# Reading an antibody interface with a Thermococcus HEPN domain protein

Target, a HEPN domain-containing protein from Thermococcus: MEPQRELARLSIRKARSFLESSRKNLEMGIYDGALVMAYLAMFHAARALLFKDGWREKSHACISAYLREFYVKPGLLDVKWVRYLDYVRNLRHQTQYDVGFSPDPEEITDILPKIEEFIGVVEKLV

Starting antibody Fv: VH: EVQLVQSGAEVKKPGSSVKVSCKASGGNSRIVMDSWVRQAPGQGLEWMGVIIPVLDTTDYAQKFQGRVTITADESTSTAYMELSSLRSEDTAVYYCARYEIIGGRAQPPYWGQGTLVTVSS VL: NFMLTQPHSVSESPGKTVTISCTRSSGSIDESYVQWYQQRPGSAPTTVIYRSSKRASGVPDRFSGSIDSSSNSASLTISGLKTEDEADYYCQSYDQSAGQAVFGGGTKLTVL

Predicted structure:
Amino acid sequence: MEPQRELARLSIRKARSFLESSRKNLEMGIYDGALVMAYLAMFHAARALLFKDGWREKSHACISAYLREFYVKPGLLDVKWVRYLDYVRNLRHQTQYDVGFSPDPEEITDILPKIEEFIGVVEKLV
Amino acid sequence: EVQLVQSGAEVKKPGSSVKVSCKASGGNSRIVMDSWVRQAPGQGLEWMGVIIPVLDTTDYAQKFQGRVTITADESTSTAYMELSSLRSEDTAVYYCARYEIIGGRAQPPYWGQGTLVTVSS
Amino acid sequence: NFMLTQPHSVSESPGKTVTISCTRSSGSIDESYVQWYQQRPGSAPTTVIYRSSKRASGVPDRFSGSIDSSSNSASLTISGLKTEDEADYYCQSYDQSAGQAVFGGGTKLTVL
Repeated sequence: MEPQRELARLSIRKARSFLESSRKNLEMGIYDGALVMAYLAMFHAARALLFKDGWREKSHACISAYLREFYVKPGLLDVKWVRYLDYVRNLRHQTQYDVGFSPDPEEITDILPKIEEFIGVVEKLV
Repeated sequence: EVQLVQSGAEVKKPGSSVKVSCKASGGNSRIVMDSWVRQAPGQGLEWMGVIIPVLDTTDYAQKFQGRVTITADESTSTAYMELSSLRSEDTAVYYCARYEIIGGRAQPPYWGQGTLVTVSS
Repeated sequence: NFMLTQPHSVSESPGKTVTISCTRSSGSIDESYVQWYQQRPGSAPTTVIYRSSKRASGVPDRFSGSIDSSSNSASLTISGLKTEDEADYYCQSYDQSAGQAVFGGGTKLTVL
């Protein structure tokens, strides 16, 4: 069994666990937590592709650039997913640094199905 | 090196269909994009569509939507392009091209030898 | 959907340098890789440039590909031009949102 592919599968499992935790936090009205968990689900799904490709994790902040170069530019992944990753990351950033910011639960409700769809696309590519 | 071998030349009557095959050998990746491109006599390259088997996706050029069907058989490493309701202007050389992704790196596209399809009465 | 526009023909003398342009009509040229194909009369196309700037195996160093974001174009440059470089050259890119490959109209290179 290839170690890179095993790491990728573990990263996908982690992504699905974060997605489920996000759903639970949303149901409990813990909207900051739901949003942070939603971002982590999407992040770990994207990271599975880096693991599959043997990328060393030197720069966590470069994941959008990696996806653009190696998945969007070849035509394997719609650029909407990179834009969506950036959008959710920005929302999570606002939650951390804007004391007055409160995530909209309706927005989180709309986000979660798209993240599940993204995880499904990544699973086919792993 | 990937090698793409296409089925032989065909002569067809207007209104009929043609199905061209493209068998790949020597490939190293599960992630491939198989495109079909045609070239009418004296004309440029015209993209017809693509299949990405691992994603279960096909996309067709608008001009051919409804007349073209692209399929793949992963067990035989063969892609197929079927064009229906043939007309004389469909006379062309039909090429398959494979775009392979290995370790996140796109490889140079490989081209089949071409299949001449002649549509005449 | 976008179009890729190439000059219909270019010509230059042996030993000189020629540049073939490929201009994208809408959206950014940087969104997708650009490939360059060479086609000699009676033959299937072959890849000379992929991933916008990488040479395919066996392609001489005198072939190079580049992107100019400000003019929204890709270029194929052939230095030290040889008579064997006479061919049709096509650029190709991808519209990811539409799932469509886009080919330029082709450029006939003549070496005088």

H: and L: mark the binder's heavy and light chains, and residues without a prefix belong to the target. Numbering is sequential along each chain, not by an antibody scheme. Every structure and outcome here reflects a computed view of the interface, and none was measured in a lab.

The site centred on the loop K73, P74, G75 and L76. On one side lay the helical residues D53, Y66, E69 and F70, and on another the target's C-terminal K124, L125 and V126. Each mutant was built on the running best and compared with it, beginning with the starting design.

## CDR-H3 and the light-chain rim

Mutant 1 was H:I101F, at a CDR-H3 isoleucine that rested against L76. It was predicted to bind far worse, and no reliable placement on the target emerged. Phenylalanine is hydrophobic too, but its rigid ring may have lacked room among the neighbours it had in this design.

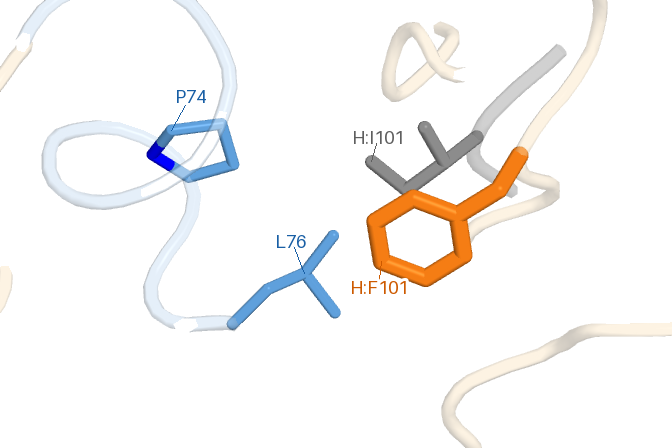
H:I101F is overlaid on the earlier pose near P74 and L76, with the old side chain gray, the new one orange and target residues blue. These views use one predicted model apiece and draw its polar contacts as dashes; the text follows the consensus of the predictions, so the two can differ.

Mutant 2, H:I101F+L:A56P, paired the same edit beside L76 with one at a CDR-L2 alanine that had no lasting target contact. The modelled interaction got much weaker, and the docking was again uncertain. Proline restricts a backbone, but whatever it did here did not rescue the phenylalanine.

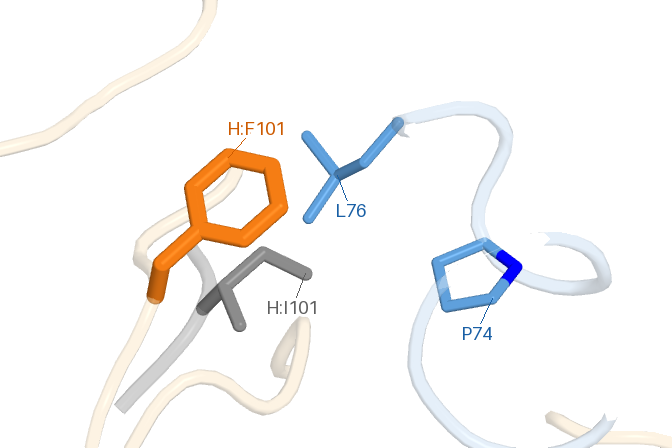
H:I101F from mutant 2 is laid onto the earlier pose beside P74 and L76.

Mutant 3, H:I101F+L:G99K, replaced the isoleucine on L76 together with a CDR-L3 glycine that did not consistently touch the target. Predicted binding was far worse. With no dependable structure, the lysine's part could not be read.

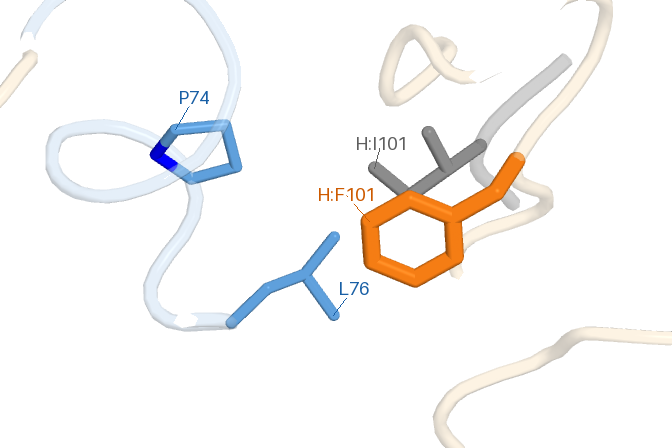
P74 and L76 are drawn with H:I101F from mutant 3, superimposed on the earlier pose.

Mutant 4 carried L:G99K alone, at that same unengaged glycine. The modelled interaction weakened sharply. The lysine did form a salt bridge with D78, but H:R30 lost its hydrogen bond to the L125 backbone, H:M33 came off L76, and H:Y99 came off P74. In this background, reaching D78 may have shifted the Fv at the heavy chain's expense.

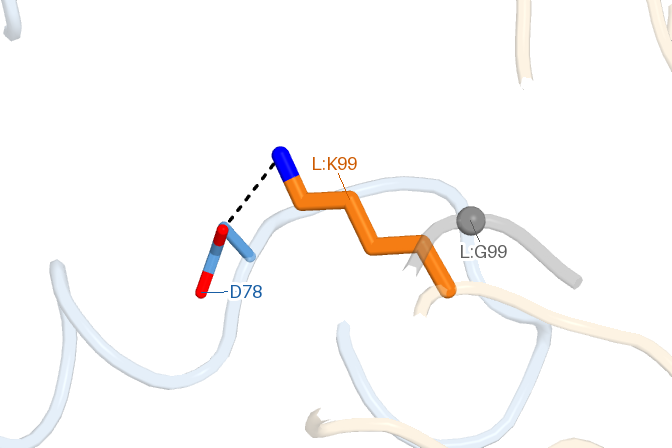
L:G99K is shown with D78.

In mutant 5, H:G104M replaced a CDR-H3 glycine whose backbone hydrogen-bonded to D53. This design was predicted to bind much worse and had no trustworthy pose. Glycine permits close approaches and backbone angles that other residues resist, and the loop may have needed one or both.

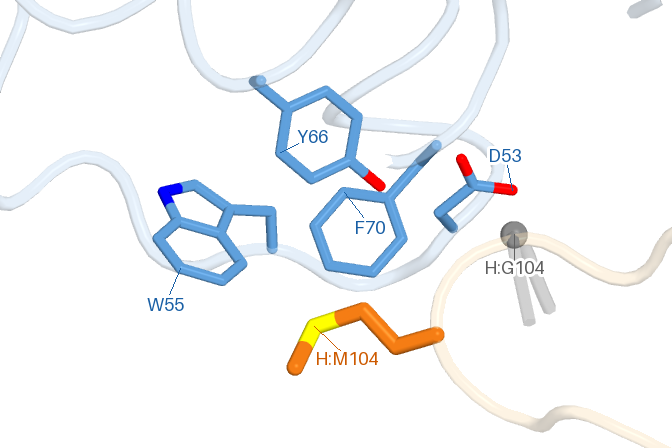
H:G104M is overlaid on the earlier pose among D53, W55, Y66 and F70.

Mutant 6, L:A101F, enlarged a CDR-L3 alanine with no regular partner on the target. The modelled interaction became far weaker, leaving the complex poorly defined. Contacts offered no explanation, although a large ring could have disturbed the antibody's own packing.

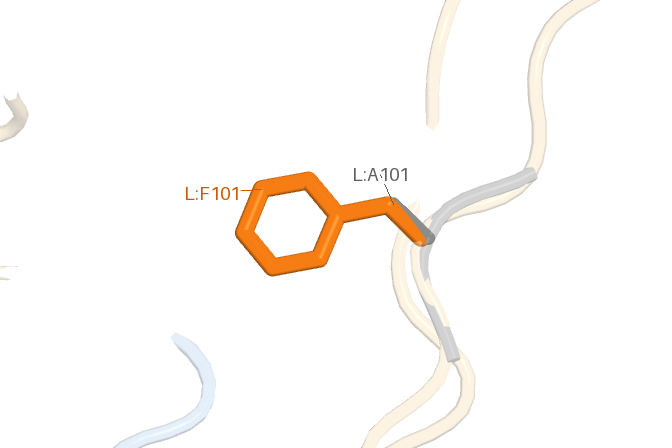
L:A101F is laid onto the earlier pose, with no target residue near enough to draw.

Mutant 7 was H:Y99Q+H:I101F, changing the tyrosine that lay against P74 and the isoleucine on L76. It was predicted to bind better and became the running best, so both edits were carried forward.

H:Q99 only grazed P74, while H:F101 covered both P74 and L76, a nonpolar surface well suited to an aromatic ring. H:I52 gained contact with L76 as H:M33 lost it, and H:R105 gained a hydrogen bond to Y66. Only H:Y99Q separated this design from mutant 1, which suggests that two nearby rings had competed for space over P74. The glutamine was never tried alone, so the phenylalanine's share of the gain remained unknown.

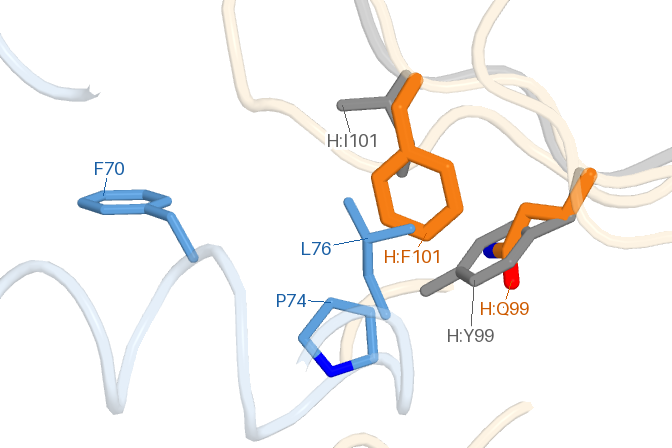
H:Y99Q+H:I101F is shown with F70, P74 and L76.

## The D53 patch and the loop from P74 to D78

Mutant 8, H:G103Y+H:G104Y, replaced two CDR-H3 glycines, the first brushing D53 and the second hydrogen-bonding to it through its backbone. The modelled interaction got much weaker. Both tyrosines leaned on D53, and H:Y104 also reached Y66 and F70, but the backbone hydrogen bond disappeared and H:R105 lost its contacts with Y66 and F70. The added bulk probably displaced interactions that suited this partly polar patch better.

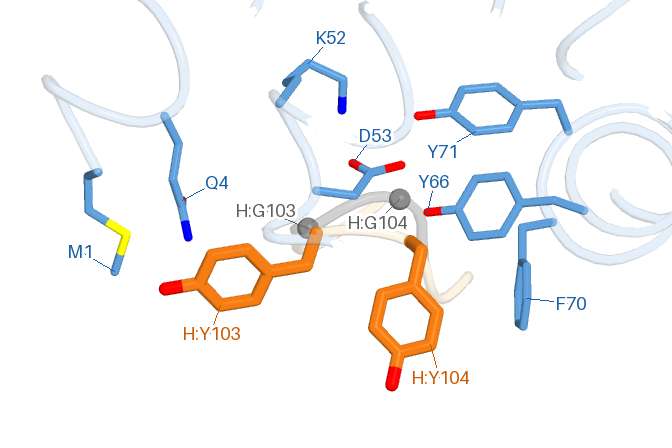
H:G103Y+H:G104Y is shown with target residues including K52, D53, Y66 and F70.

Mutant 9 made the edit H:M33R in CDR-H1, where methionine had lain against G75. Predicted binding got worse. The arginine hydrogen-bonded to the P74 backbone, while H:I52 left L76 and H:R105 lost its bond to Y66. The new bond probably could not repay those losses and the cost of bringing a charge onto a largely nonpolar surface.

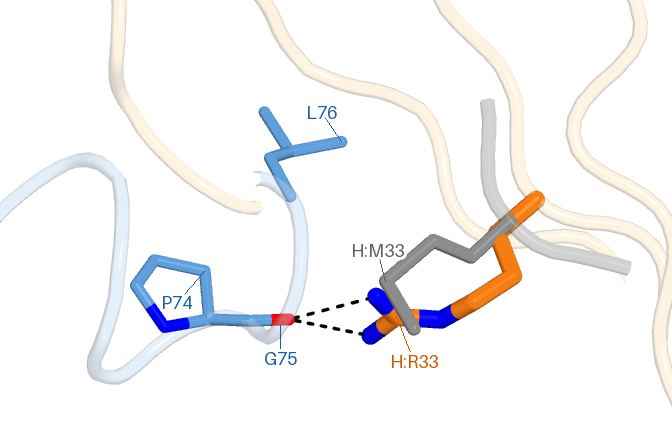
H:M33R appears beside P74, G75 and L76.

Mutant 10 applied L:G99K to the running best, in which the glycine still had no stable contact. The modelled interaction got stronger, and this became the running best, with the lysine kept alongside the two heavy-chain edits.

L:K99 formed the same salt bridge with D78 as in mutant 4, this time with no losses elsewhere. A long, flexible, positive side chain is a natural partner for aspartate, and the revised CDR-H3 plausibly let it reach without unsettling the heavy chain.

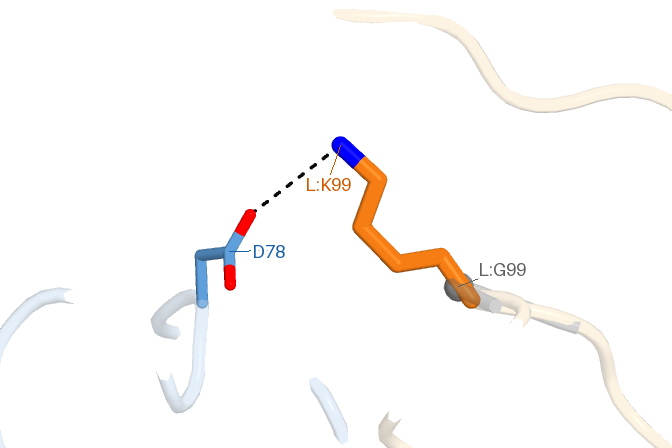
L:G99K from mutant 10 is drawn with D78.

Mutant 11, H:I52V+H:G104Y, shortened the CDR-H2 isoleucine on L76 and replaced the glycine bonded to D53. It was predicted to bind worse. The valine hardly reached L76, and the tyrosine lay against D53 and F70 without the backbone hydrogen bond, while H:R105 again lost Y66 and F70.

There were gains too: H:M33 met L76, H:A106 met P74, and L:Q96 bonded to the V72 backbone. These apparently did not compensate, and either edit could have caused the decline.

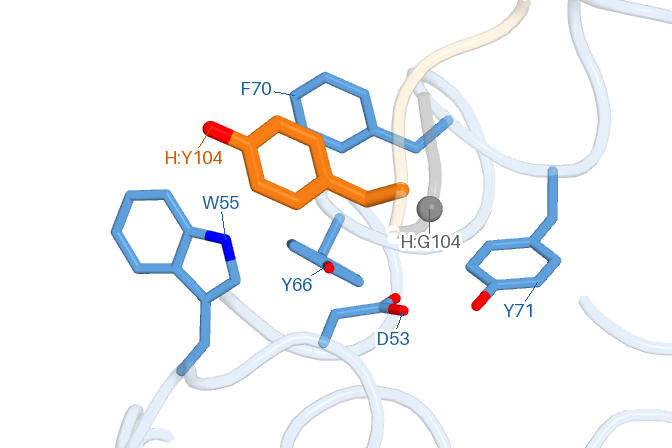
H:G104Y is shown among D53, W55, Y66, F70 and Y71.

## The central loop and its flanking helices

Mutant 12 was H:F101Y+L:Y33G. The phenylalanine had covered P74 and L76, while the CDR-L1 tyrosine had hydrogen-bonded to the side chain and backbone of E69 and rested on K73 and P74. The modelled interaction was far weaker, with no convincing arrangement of the complex. Removing so well connected a tyrosine was a likely cause, but a new hydroxyl on a nonpolar patch could also have been costly.

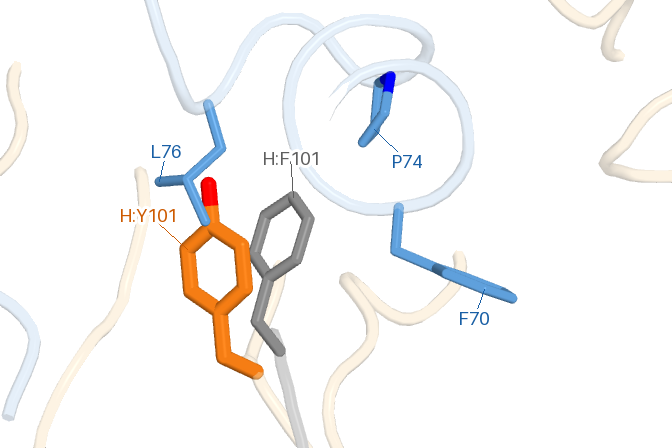
H:F101Y is superimposed on the earlier pose near F70, P74 and L76.

Mutant 13, H:L55A+H:G104N, changed the CDR-H2 leucine lying on K124 and L125 and the glycine bonded to D53. The prediction was for worse binding. Alanine kept only a faint touch on K124. Asparagine contacted D53 and F70 and hydrogen-bonded to Y66, but the backbone bond to D53 and the H:R105 bond to Y66 were gone, although H:M33 regained L76. Both lost hydrophobic cover and a disturbed CDR-H3 may have contributed.

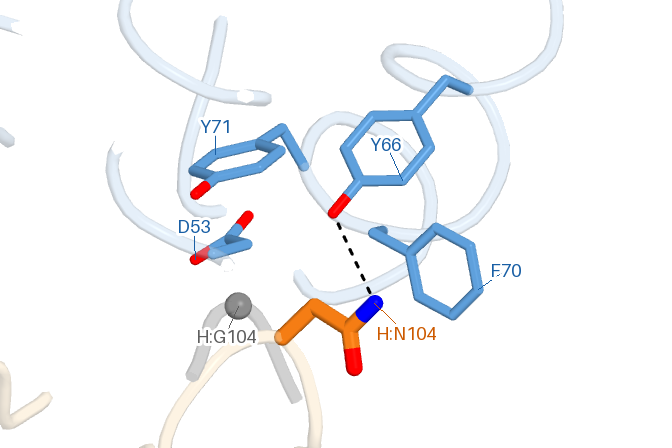
H:G104N is drawn with D53, Y66, F70 and Y71.

In mutant 14, H:M33R+L:Y94K replaced two residues that sat against G75, one from CDR-H1 and one from CDR-L3. The modelled interaction weakened greatly. The arginine bonded to the P74 backbone and the lysine to the G75 backbone, and L:Q96 traded its packing on V72 for hydrogen bonds to the backbones of V72 and K73.

As in mutant 9, H:I52 lost L76 and H:R105 lost Y66. Both results suggest that this stretch of loop favoured uncharged cover over positive side chains, even when those found hydrogen bonds.

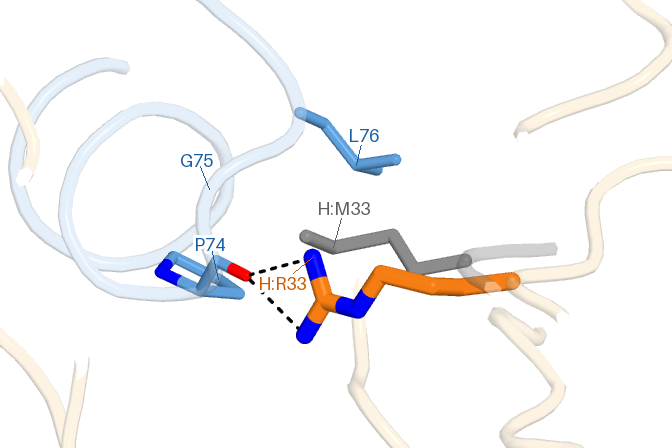
H:M33R from mutant 14 is shown with P74, G75 and L76.

Mutant 15, H:I31P, altered the CDR-H1 isoleucine that bridged L76 and L125. It was predicted to bind far worse. Yet proline touched both leucines, H:R30 was no longer close to the similarly charged R5, and L:Q96 gained a bond to the V72 backbone. The H:R105 bond to Y66 was lost, but the contacts hardly explained so large a drop. Proline may have strained the loop's backbone.

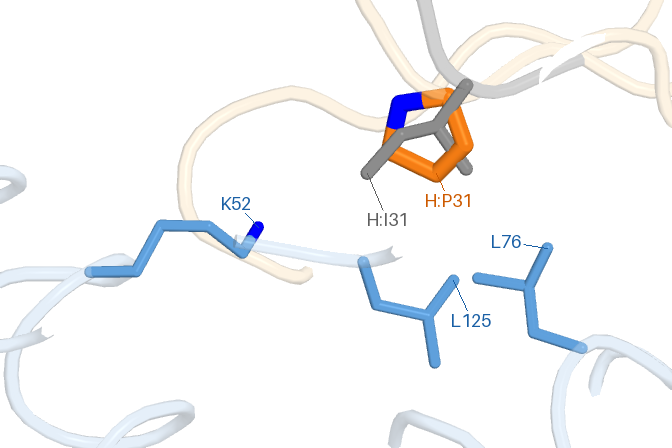
H:I31P appears with K52, L76 and L125.

Mutant 16 was L:D30E+L:S52D, at a CDR-L1 aspartate that skimmed K73 and a CDR-L2 serine with no persistent contact. Predicted binding was essentially unchanged, and the running best stayed. Both new acids only brushed K73, while L:Q96 gained a bond to the V72 backbone. Neither acid formed a salt bridge, so they were probably too peripheral to matter much.

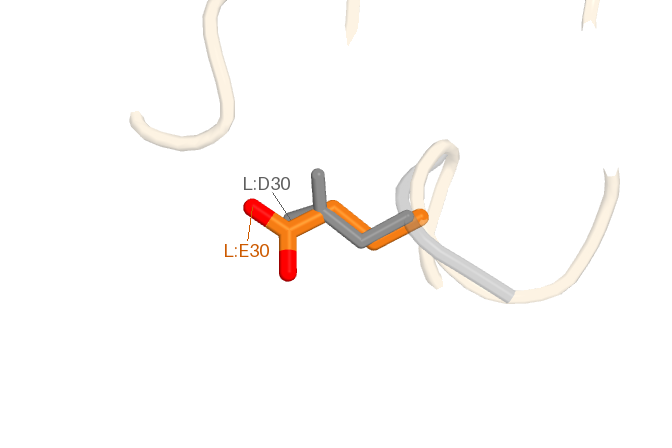
L:D30E is shown with no target residue close enough to draw.

Mutant 17, H:I31V+L:Q96D, changed the isoleucine spanning L76 and L125 and the CDR-L3 glutamine resting on V72 and V79. The modelled interaction got much weaker. Valine held L76 but lost L125, and aspartate held V79 but lost V72 and sat close to the negative D78. Shorter reach and charge repulsion were both plausible causes, and this mutant could not separate them.

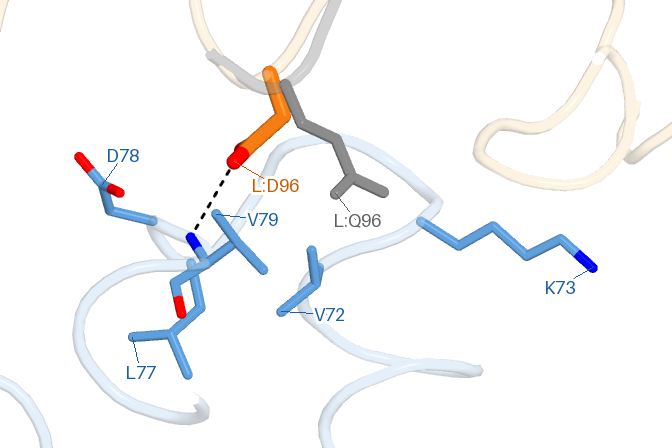
L:Q96D is shown with V72, K73, L77, D78 and V79.

## The whole interface

The best design overall was mutant 10, carrying H:Y99Q+H:I101F+L:G99K. It was predicted to bind far better than the start, and its interface was modelled with confidence.

Its sequence: VH: EVQLVQSGAEVKKPGSSVKVSCKASGGNSRIVMDSWVRQAPGQGLEWMGVIIPVLDTTDYAQKFQGRVTITADESTSTAYMELSSLRSEDTAVYYCARQEFIGGRAQPPYWGQGTLVTVSS VL: NFMLTQPHSVSESPGKTVTISCTRSSGSIDESYVQWYQQRPGSAPTTVIYRSSKRASGVPDRFSGSIDSSSNSASLTISGLKTEDEADYYCQSYDQSAKQAVFGGGTKLTVL

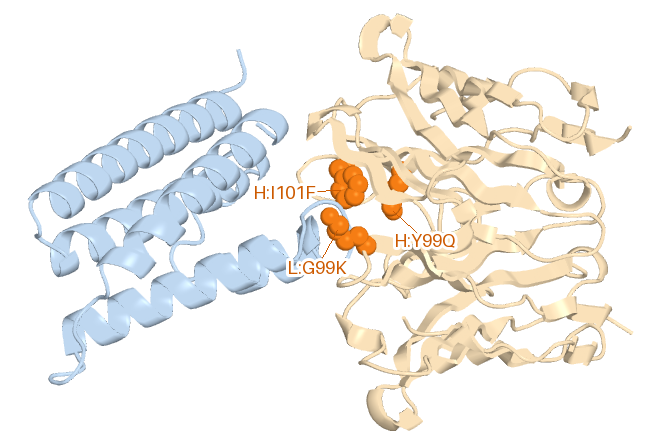
The whole final complex is shown with the target pale blue, the binder pale orange and the side chains that differ from the start as orange spheres.

The predictions favoured hydrophobic cover over P74, G75, L76 and L125. That meant a ring at H:101 paired with glutamine instead of tyrosine at H:99, full-length aliphatic side chains at H:I31, H:I52 and H:L55, and uncharged H:M33 and L:Y94 over G75.

Around that core they favoured specific polar partners: H:R30 on the target's C-terminal backbone, the H:G104 backbone on D53, H:R105 on Y66, L:Y33 on E69, and neutral L:Q96 beside V72 and V79. Lysine at L:99 for D78 helped only with the revised CDR-H3.

They disfavoured every replacement tried for H:G104, positive charges against P74 and G75, proline at H:31, an acid near D78, and trimming side chains that already made contact, though several of these lessons rested on paired edits. Above all, they favoured a new contact when the surrounding interface could accommodate it.